Design review of a minibinder against a Paenibacillus methyltransferase domain protein

The starting design was an 82-residue helical minibinder, modelled with its third, fourth and fifth helices against a methyltransferase type 11 domain-containing protein from Paenibacillus.

Target sequence: MNYHEIIAAVGEGSAHPGGFQGTLDFMEFIGITPGLRVLEVGCGTGRTACLLAQMGAQVTAMDQSIVMLEKAEQRAQQQQLQIEWIQGNITAIPLRSDTYDAVIAESVTVFTADPVKAFREYHRVLRKGGQVWDRELFQTQPHPALEREMRELYGNLRLPDAAAWMRMLRDAGFQEVRQWRPEPDAAPNGRHNEKGNGGRAIAFDWQNAWDPYRIIDLEALQDPAVGTFFRENEAFLQRYRNHLSYGVFLAQKAG

Starting binder sequence: MDLDRIIEFLAEKSGKYSEEEIREKFESFDSLKEVAKLIFELAIDFSEEDRDELYNIVLEKAKKDPDLRQILADLFLFFYSN

Predicted starting complex, target first:
Amino acid sequence: MNYHEIIAAVGEGSAHPGGFQGTLDFMEFIGITPGLRVLEVGCGTGRTACLLAQMGAQVTAMDQSIVMLEKAEQRAQQQQLQIEWIQGNITAIPLRSDTYDAVIAESVTVFTADPVKAFREYHRVLRKGGQVWDRELFQTQPHPALEREMRELYGNLRLPDAAAWMRMLRDAGFQEVRQWRPEPDAAPNGRHNEKGNGGRAIAFDWQNAWDPYRIIDLEALQDPAVGTFFRENEAFLQRYRNHLSYGVFLAQKAG
Amino acid sequence: MDLDRIIEFLAEKSGKYSEEEIREKFESFDSLKEVAKLIFELAIDFSEEDRDELYNIVLEKAKKDPDLRQILADLFLFFYSN
Repeated sequence: MNYHEIIAAVGEGSAHPGGFQGTLDFMEFIGITPGLRVLEVGCGTGRTACLLAQMGAQVTAMDQSIVMLEKAEQRAQQQQLQIEWIQGNITAIPLRSDTYDAVIAESVTVFTADPVKAFREYHRVLRKGGQVWDRELFQTQPHPALEREMRELYGNLRLPDAAAWMRMLRDAGFQEVRQWRPEPDAAPNGRHNEKGNGGRAIAFDWQNAWDPYRIIDLEALQDPAVGTFFRENEAFLQRYRNHLSYGVFLAQKAG
Repeated sequence: MDLDRIIEFLAEKSGKYSEEEIREKFESFDSLKEVAKLIFELAIDFSEEDRDELYNIVLEKAKKDPDLRQILADLFLFFYSN
């Protein structure tokens, strides 16, 4: 199983830097208004899409994986949430131009070979004055083995630095490009106030880790390769903790 | 939900509470979240071998009990994401 197949099989809903707490912190910072028309791209098993719907947004959520969308639909049905689900590719979004108030991406744009093309599609589907919010991991300094180990874990990708992410947003036509980041002591794995990558505090934040609507394949829970992947993923983040950071890149379509 | 084997194992390996104390706490809880939280707190310092054994105990019960399936999923990610 590759990375995305493992995430789908275990029903993980917060597979991005900052975890679900990071999502909650950003939603509090940005201020989700009831009725806001939001497109989430790369919605995975739908945890963020469901959160947005609970906050009163009009949510459209897209993923390329049918397996992800099937689990996301079940998650929403269990919570009696109304969400529009779309199968699609972020470089050719099957939705109308000038429609959404916001486009949200959490750790999906990095997986395309052409991030600028994806950002142009985010720009296209936004109404004038609409915003993109793209949460991404980025390199803070080069390391010779970093990209090789990322490819081994996650498949083919290159990891931009922060300036490159911001430049690609500008190349796609966005304005007012900036980076938002949670408090400096936030860990890349989404644990508030934890020190060091891969460390665990005794005060594990169950409010944000608990996911009662997770749809999980029991066979995945029995497969030792799945547990091995998660241990290797944690070891990777710890090994490169001084070469990696994350943030939300924010930009606006001209009015 | 049958928690007897889980309670026995948690008491033996954590050393924080007796079986009776853990059973009383579980019986007092109104939610699966509180049950899962206590299991996590008692297992946080377990060796890899003890975590694997706890996991297998819960997995066997989860085949027949949907509530334990949700607890198992979050315990799995806790045990294998550190």

Binder helix 3 lay against an aromatic loop of the target, with L32, K33, A36, K37 and F40 spread over target F204, W206 and W210. From helix 4, Y55 hydrogen-bonded to the backbone of target L221, and L59 met target Q222. Helix 5 spanned the site: Q70 hydrogen-bonded to the backbone of target R214, D74 faced both tryptophans, and R69, L72, F76, L77 and Y80 followed the target's helical surface from L218 to R231.

Every structure and outcome here was computed, and none was measured in an experiment. Each mutant was compared with its parent, the best design up to that point.

Following F40I/S81T, predicted binding to the target was enhanced. In helix 3, F40 had rested on target F204 and W206, whereas isoleucine made no steady contact, and binder A36 and D74 also lost touch with W206. In helix 5, S81 had only grazed the target, while threonine settled against target F230. Its extra methyl group plausibly suited that ring, although this pair alone could not apportion the credit. Both mutations were carried forward.

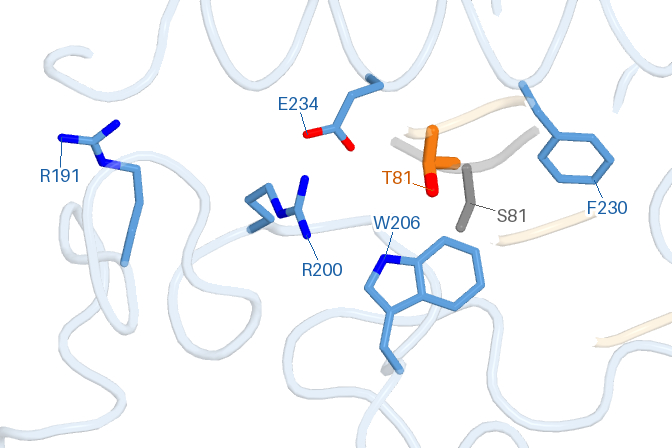
S81T near target F230 and E234, with the old side chain in gray, the new one in orange and target residues in blue. These views use one predicted model apiece and draw its polar contacts as dashes; the discussion ignores those that don't recur across predictions.

Q70P was likely, relative to the parent, beneficial for binding. Proline kept the helix 5 glutamine's contacts with target W210 and P212 but gave up its hydrogen bond to the R214 backbone, and binder Y55 lost its hydrogen bond as well. Proline is tolerated near the start of a helix, and its rigid, nonpolar ring may have suited these two target rings better than a flexible amide did. This mutant became the parent.

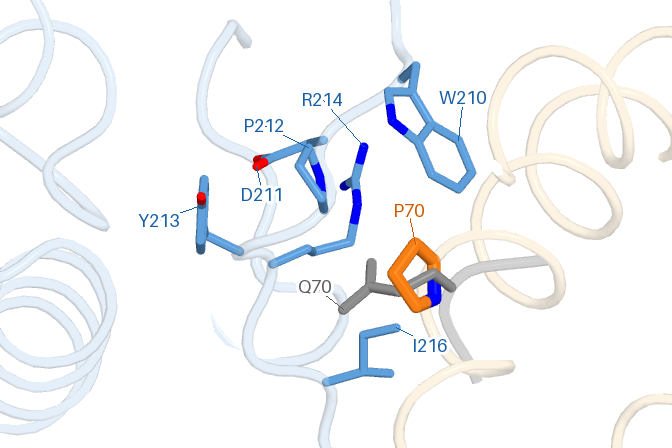
Q70P with target W210, P212 and R214.

Applied to this binder, K33V/L59F was predicted to be detrimental to binding. Valine touched target W210 as the lysine had, and phenylalanine in helix 4 pressed against target L218 and Q222, which leucine had only brushed. The added contact did not explain the decline, and neither mutation was kept.

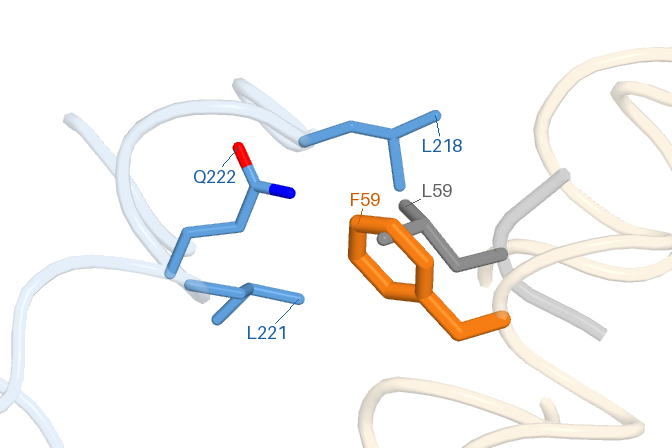
L59F with target L218, L221 and Q222.

According to the prediction, the L72Y/L77I mutant bound far worse than the parent. Tyrosine made fuller contact with target L218 and L221 than L72 had, while isoleucine at 77 left target F230 for V10 and W206. Losing the F230 contact may have been costly, or the larger tyrosine may have fitted poorly, but the two effects could not be separated. The parent stood.

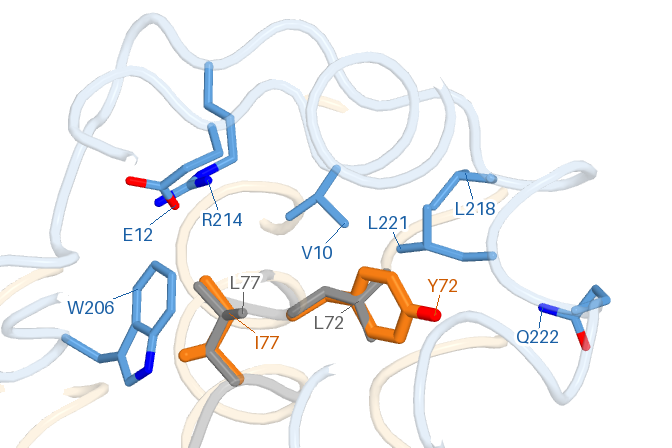
L77I and L72Y with target V10, W206, L218 and L221.

The T81S mutant underperformed the parent in modelled binding. Both residues made only glancing contact with target F230 and E234 in this comparison, with serine also skimming R231, and the Y55 hydrogen bond returned. The contacts explained little, but this reversion isolated position 81 and suggested that threonine had contributed to the first mutant's gain. T81 stayed.

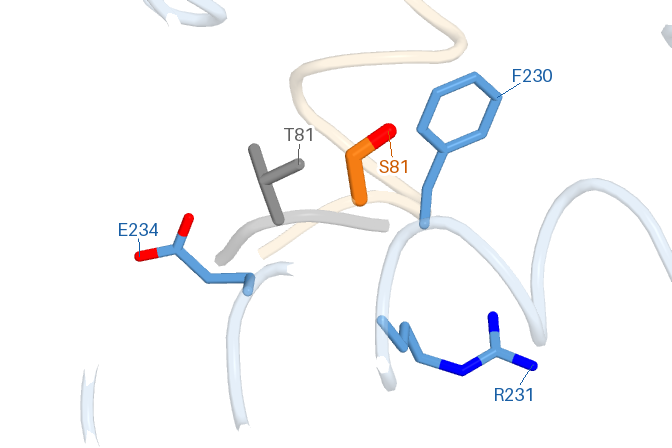
T81S with target F230, R231 and E234.

Following Y80F, predicted binding was essentially unaltered. Phenylalanine lay against target G227 and R231 as tyrosine had, and it preserved the main-chain hydrogen bond with R231. The Y55 hydrogen bond again reappeared. The hydroxyl at 80 therefore seemed dispensable, but removing it offered no advantage, so Y80 was retained.

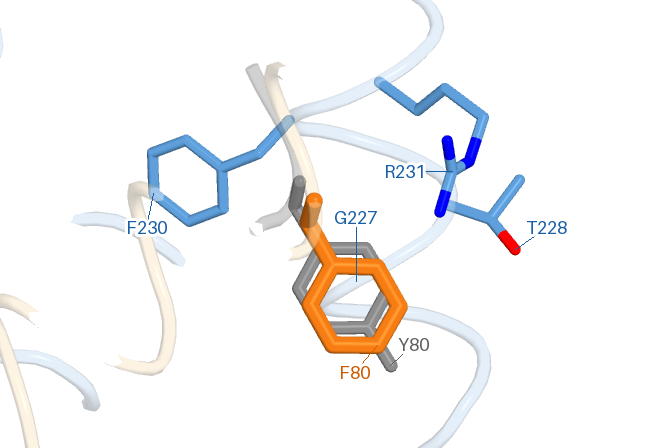
Y80F with target G227, F230 and R231.

I44V/D74F was likely to benefit binding relative to the parent. Neither residue at 44, in helix 3, touched the target steadily. D74 had met only target W210, whereas phenylalanine reached W206, A209 and W210. Elsewhere, binder T81 gained target F204 and the Y55 hydrogen bond formed, while binder A73 lost target R214. Replacing a carboxylate with an aromatic ring beside the tryptophans was the likeliest explanation, though I44V was never tested separately. Both mutations entered the parent.

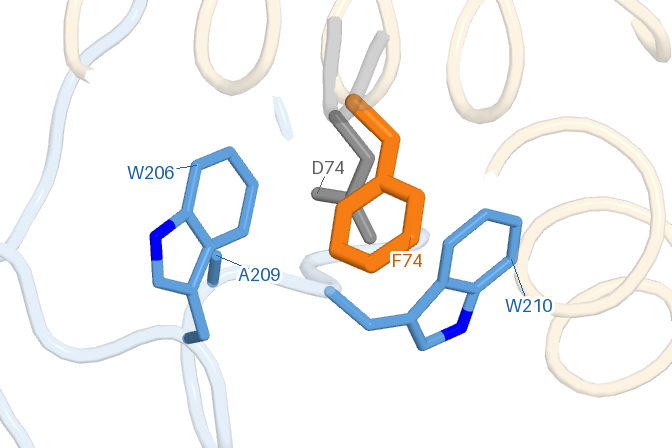
D74F with target W206, A209 and W210.

In this binder, F76P/T81F was predicted to be severely detrimental to binding. The mutant could not be placed reliably on the target, so its contacts could not be read. In the parent, F76 had lain among target L221, V226, G227 and F230, and T81 had touched F204. A proline in the middle of helix 5 would remove that ring and probably distort the helix, and the bulk at 81 may have added to the problem. The pair was discarded.

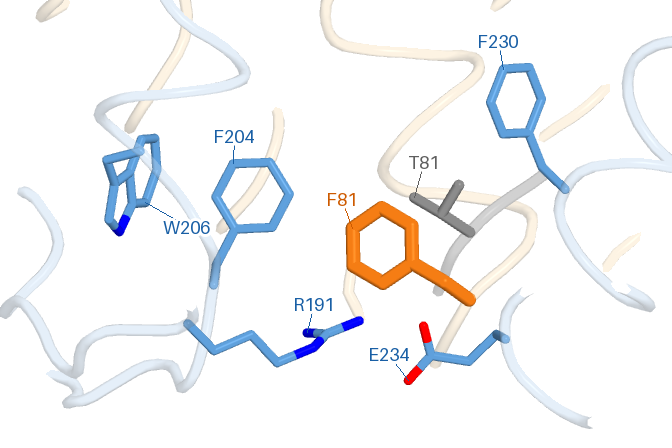
T81F with target F204, W206, F230 and E234.

The prediction had the I40L/L77N mutant binding far worse than the parent. Leucine at 40 reached target F204 and W206, where isoleucine had only skimmed W206. Asparagine at 77 abandoned target F204 and F230 and hydrogen-bonded to the A209 backbone. The binder shifted, and its Y80 side chain came away from target G227 and R231. A polar amide was plausibly a poor substitute for leucine between aromatic rings, although I40L could have shared the blame. Neither was adopted.

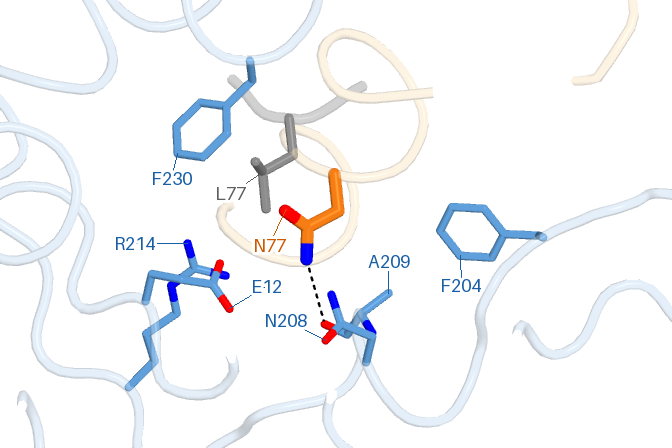
L77N with target F204, A209 and F230.

Computed binding of the K33P/L59I mutant fell short of the parent's. The new residues kept the old partners, target W210 for position 33 and Q222 for 59. However, binder A36 and I71 lost W210 and binder F78 lost W206, despite gains that included a salt bridge from binder D45 to target R200. Proline may have disturbed helix 3 beside the tryptophans, but its effect was not isolated. The parent was unchanged.

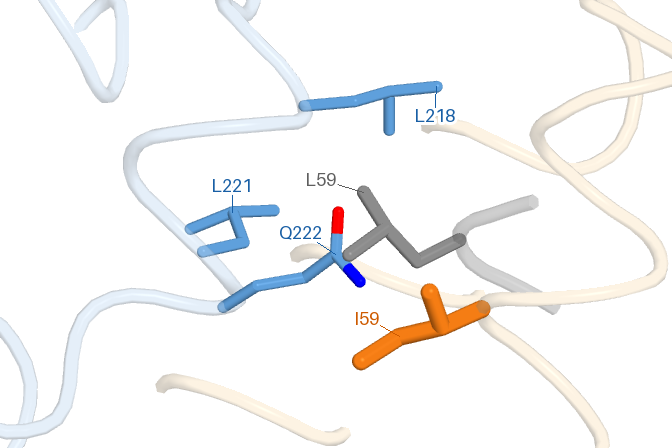
L59I with target L218, L221 and Q222.

Following F76L/Y80G, predicted binding was sharply reduced. Leucine at 76 still reached target L221 and V226 but no longer G227 or F230. Glycine at 80 kept a backbone hydrogen bond to target R231 while losing the ring that had covered G227 and R231. This helical surface appeared to need large side chains laid across it, and glycine may also have loosened helix 5. Both aromatic residues stayed.

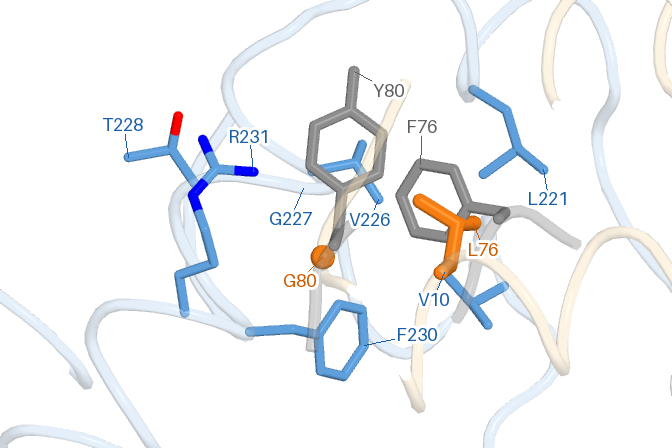
F76L and Y80G with target L221, V226, G227, F230 and R231.

Y55L was likely beneficial for binding compared with the parent. It removed the hydrogen bond from helix 4 to the backbone of target L221, and leucine made no steady target contact in its place. That bond had come and gone in earlier mutants without tracking their outcomes. The contacts did not explain the gain, which may have arisen within the binder. Y55L was carried forward.

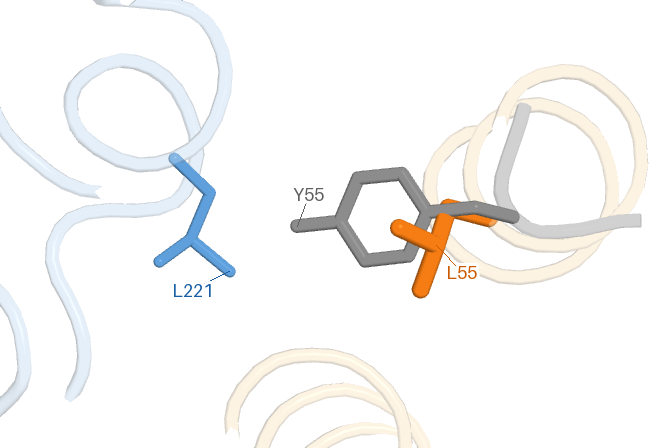
Y55L beside target L221.

Applied to the new parent, K33F was predicted to be neutral for binding. Phenylalanine rested on target W210, as lysine had. Binder K37 gained a salt bridge with target E194, and K37 and I40 picked up W206 while binder F78 lost it. The lysine's hydrocarbon stem apparently served as well as a ring here, and K33 was retained.

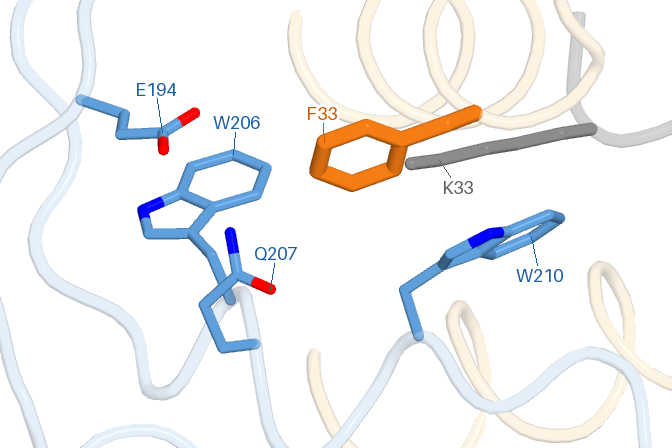
K33F with target E194, W206 and W210.

According to the prediction, the L77K/N82S mutant bound worse than the parent. Lysine at 77 kept target F204, touched A209 and formed a salt bridge with E12, but it lost F230 and brought its positive charge close to target R214. The terminal residue 82 touched the target only lightly in either form. This made position 77 the likelier cause, with the salt bridge seemingly failing to offset the repulsion and the lost contact. The pair was not kept.

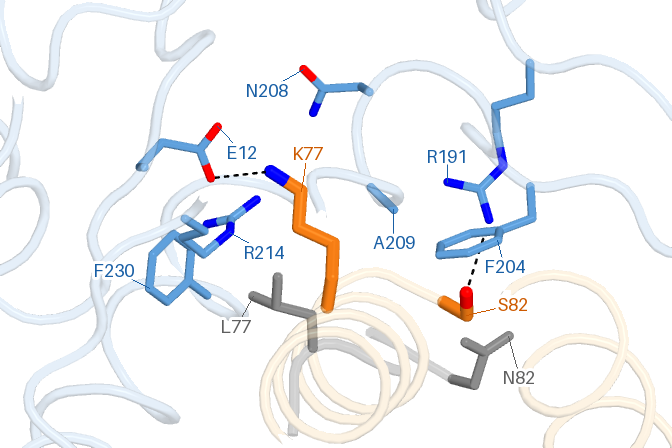
L77K and N82S with target E12, F204, R214 and F230.

The Y17M/K33F mutant paralleled the parent in modelled binding. Position 17, in a binder loop, made no steady target contact before or after, and F33 again lay on target W210. The salt bridge from binder K37 to target E194 recurred, and binder F29 met target N197. Y17M seemed to add nothing to K33F, and the parent stood.

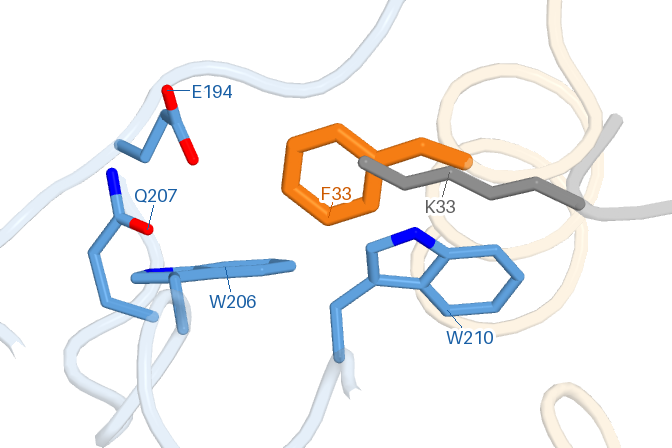
K33F shown with target E194, W206, Q207 and W210.

Following T81A, predicted binding was reduced. Threonine had contacted target F230 and E234, whereas alanine reached only F230. New contacts from binder K37 and I40 to target W206, and from F74 to F204, did not compensate. Together with the serine result, this suggested that threonine's branched side chain fitted here better than smaller ones. T81 was kept.

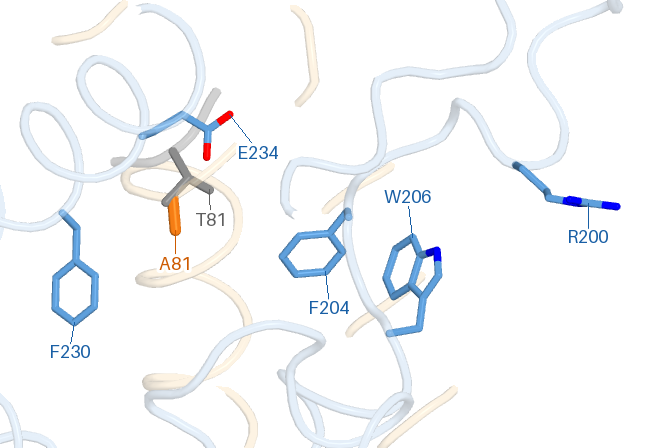
T81A with target F204, F230 and E234.

The best design overall was the Y55L mutant, carrying F40I/I44V/Y55L/Q70P/D74F/S81T. It was predicted to bind far better than the starting design, and its interface was modelled with confidence.

Final binder sequence: MDLDRIIEFLAEKSGKYSEEEIREKFESFDSLKEVAKLIIELAVDFSEEDRDELLNIVLEKAKKDPDLRPILAFLFLFFYTN

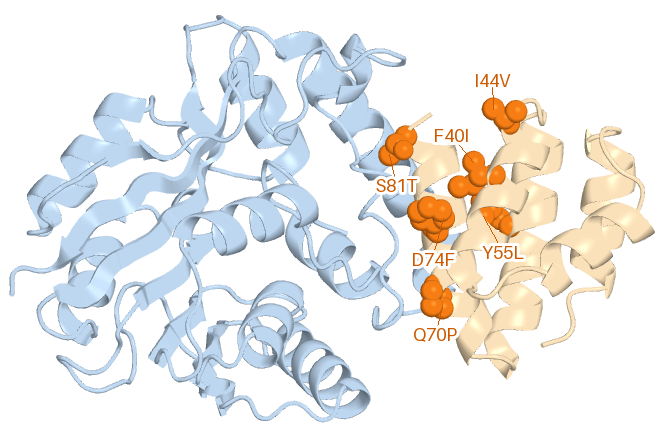
The final complex, with the target in pale blue, the binder in pale orange and the side chains that differ from the start as orange spheres.

The predictions favored a largely nonpolar helix 5 bridging the target's aromatic loop and its neighboring helices. On the loop side, they favored proline at binder position 70 against target W210 and P212, and phenylalanine at 74 against W206, A209 and W210. On the helical side, the preferred designs had F76 among target L221, V226, G227 and F230, a tyrosine or phenylalanine at 80 over G227 and R231, and threonine at 81 beside F230 and E234. Leucine at 77 linked target F204 and F230, and every replacement tried lost F230 and fared worse, though always alongside a second mutation. Binder L32, K33 and A36 covered target W210, with phenylalanine equally acceptable at 33, and leucine was preferred to tyrosine at 55.

The predictions argued against shrinking position 81 and, with less certainty because the mutations came in pairs, against proline at 33 or 76, smaller residues at 76 and 80, polar or charged residues at 77, and replacing L59 or L72. Added hydrogen bonds and salt bridges were poor guides to predicted binding, and keeping the target's aromatic residues covered by helix 5 appeared to matter more.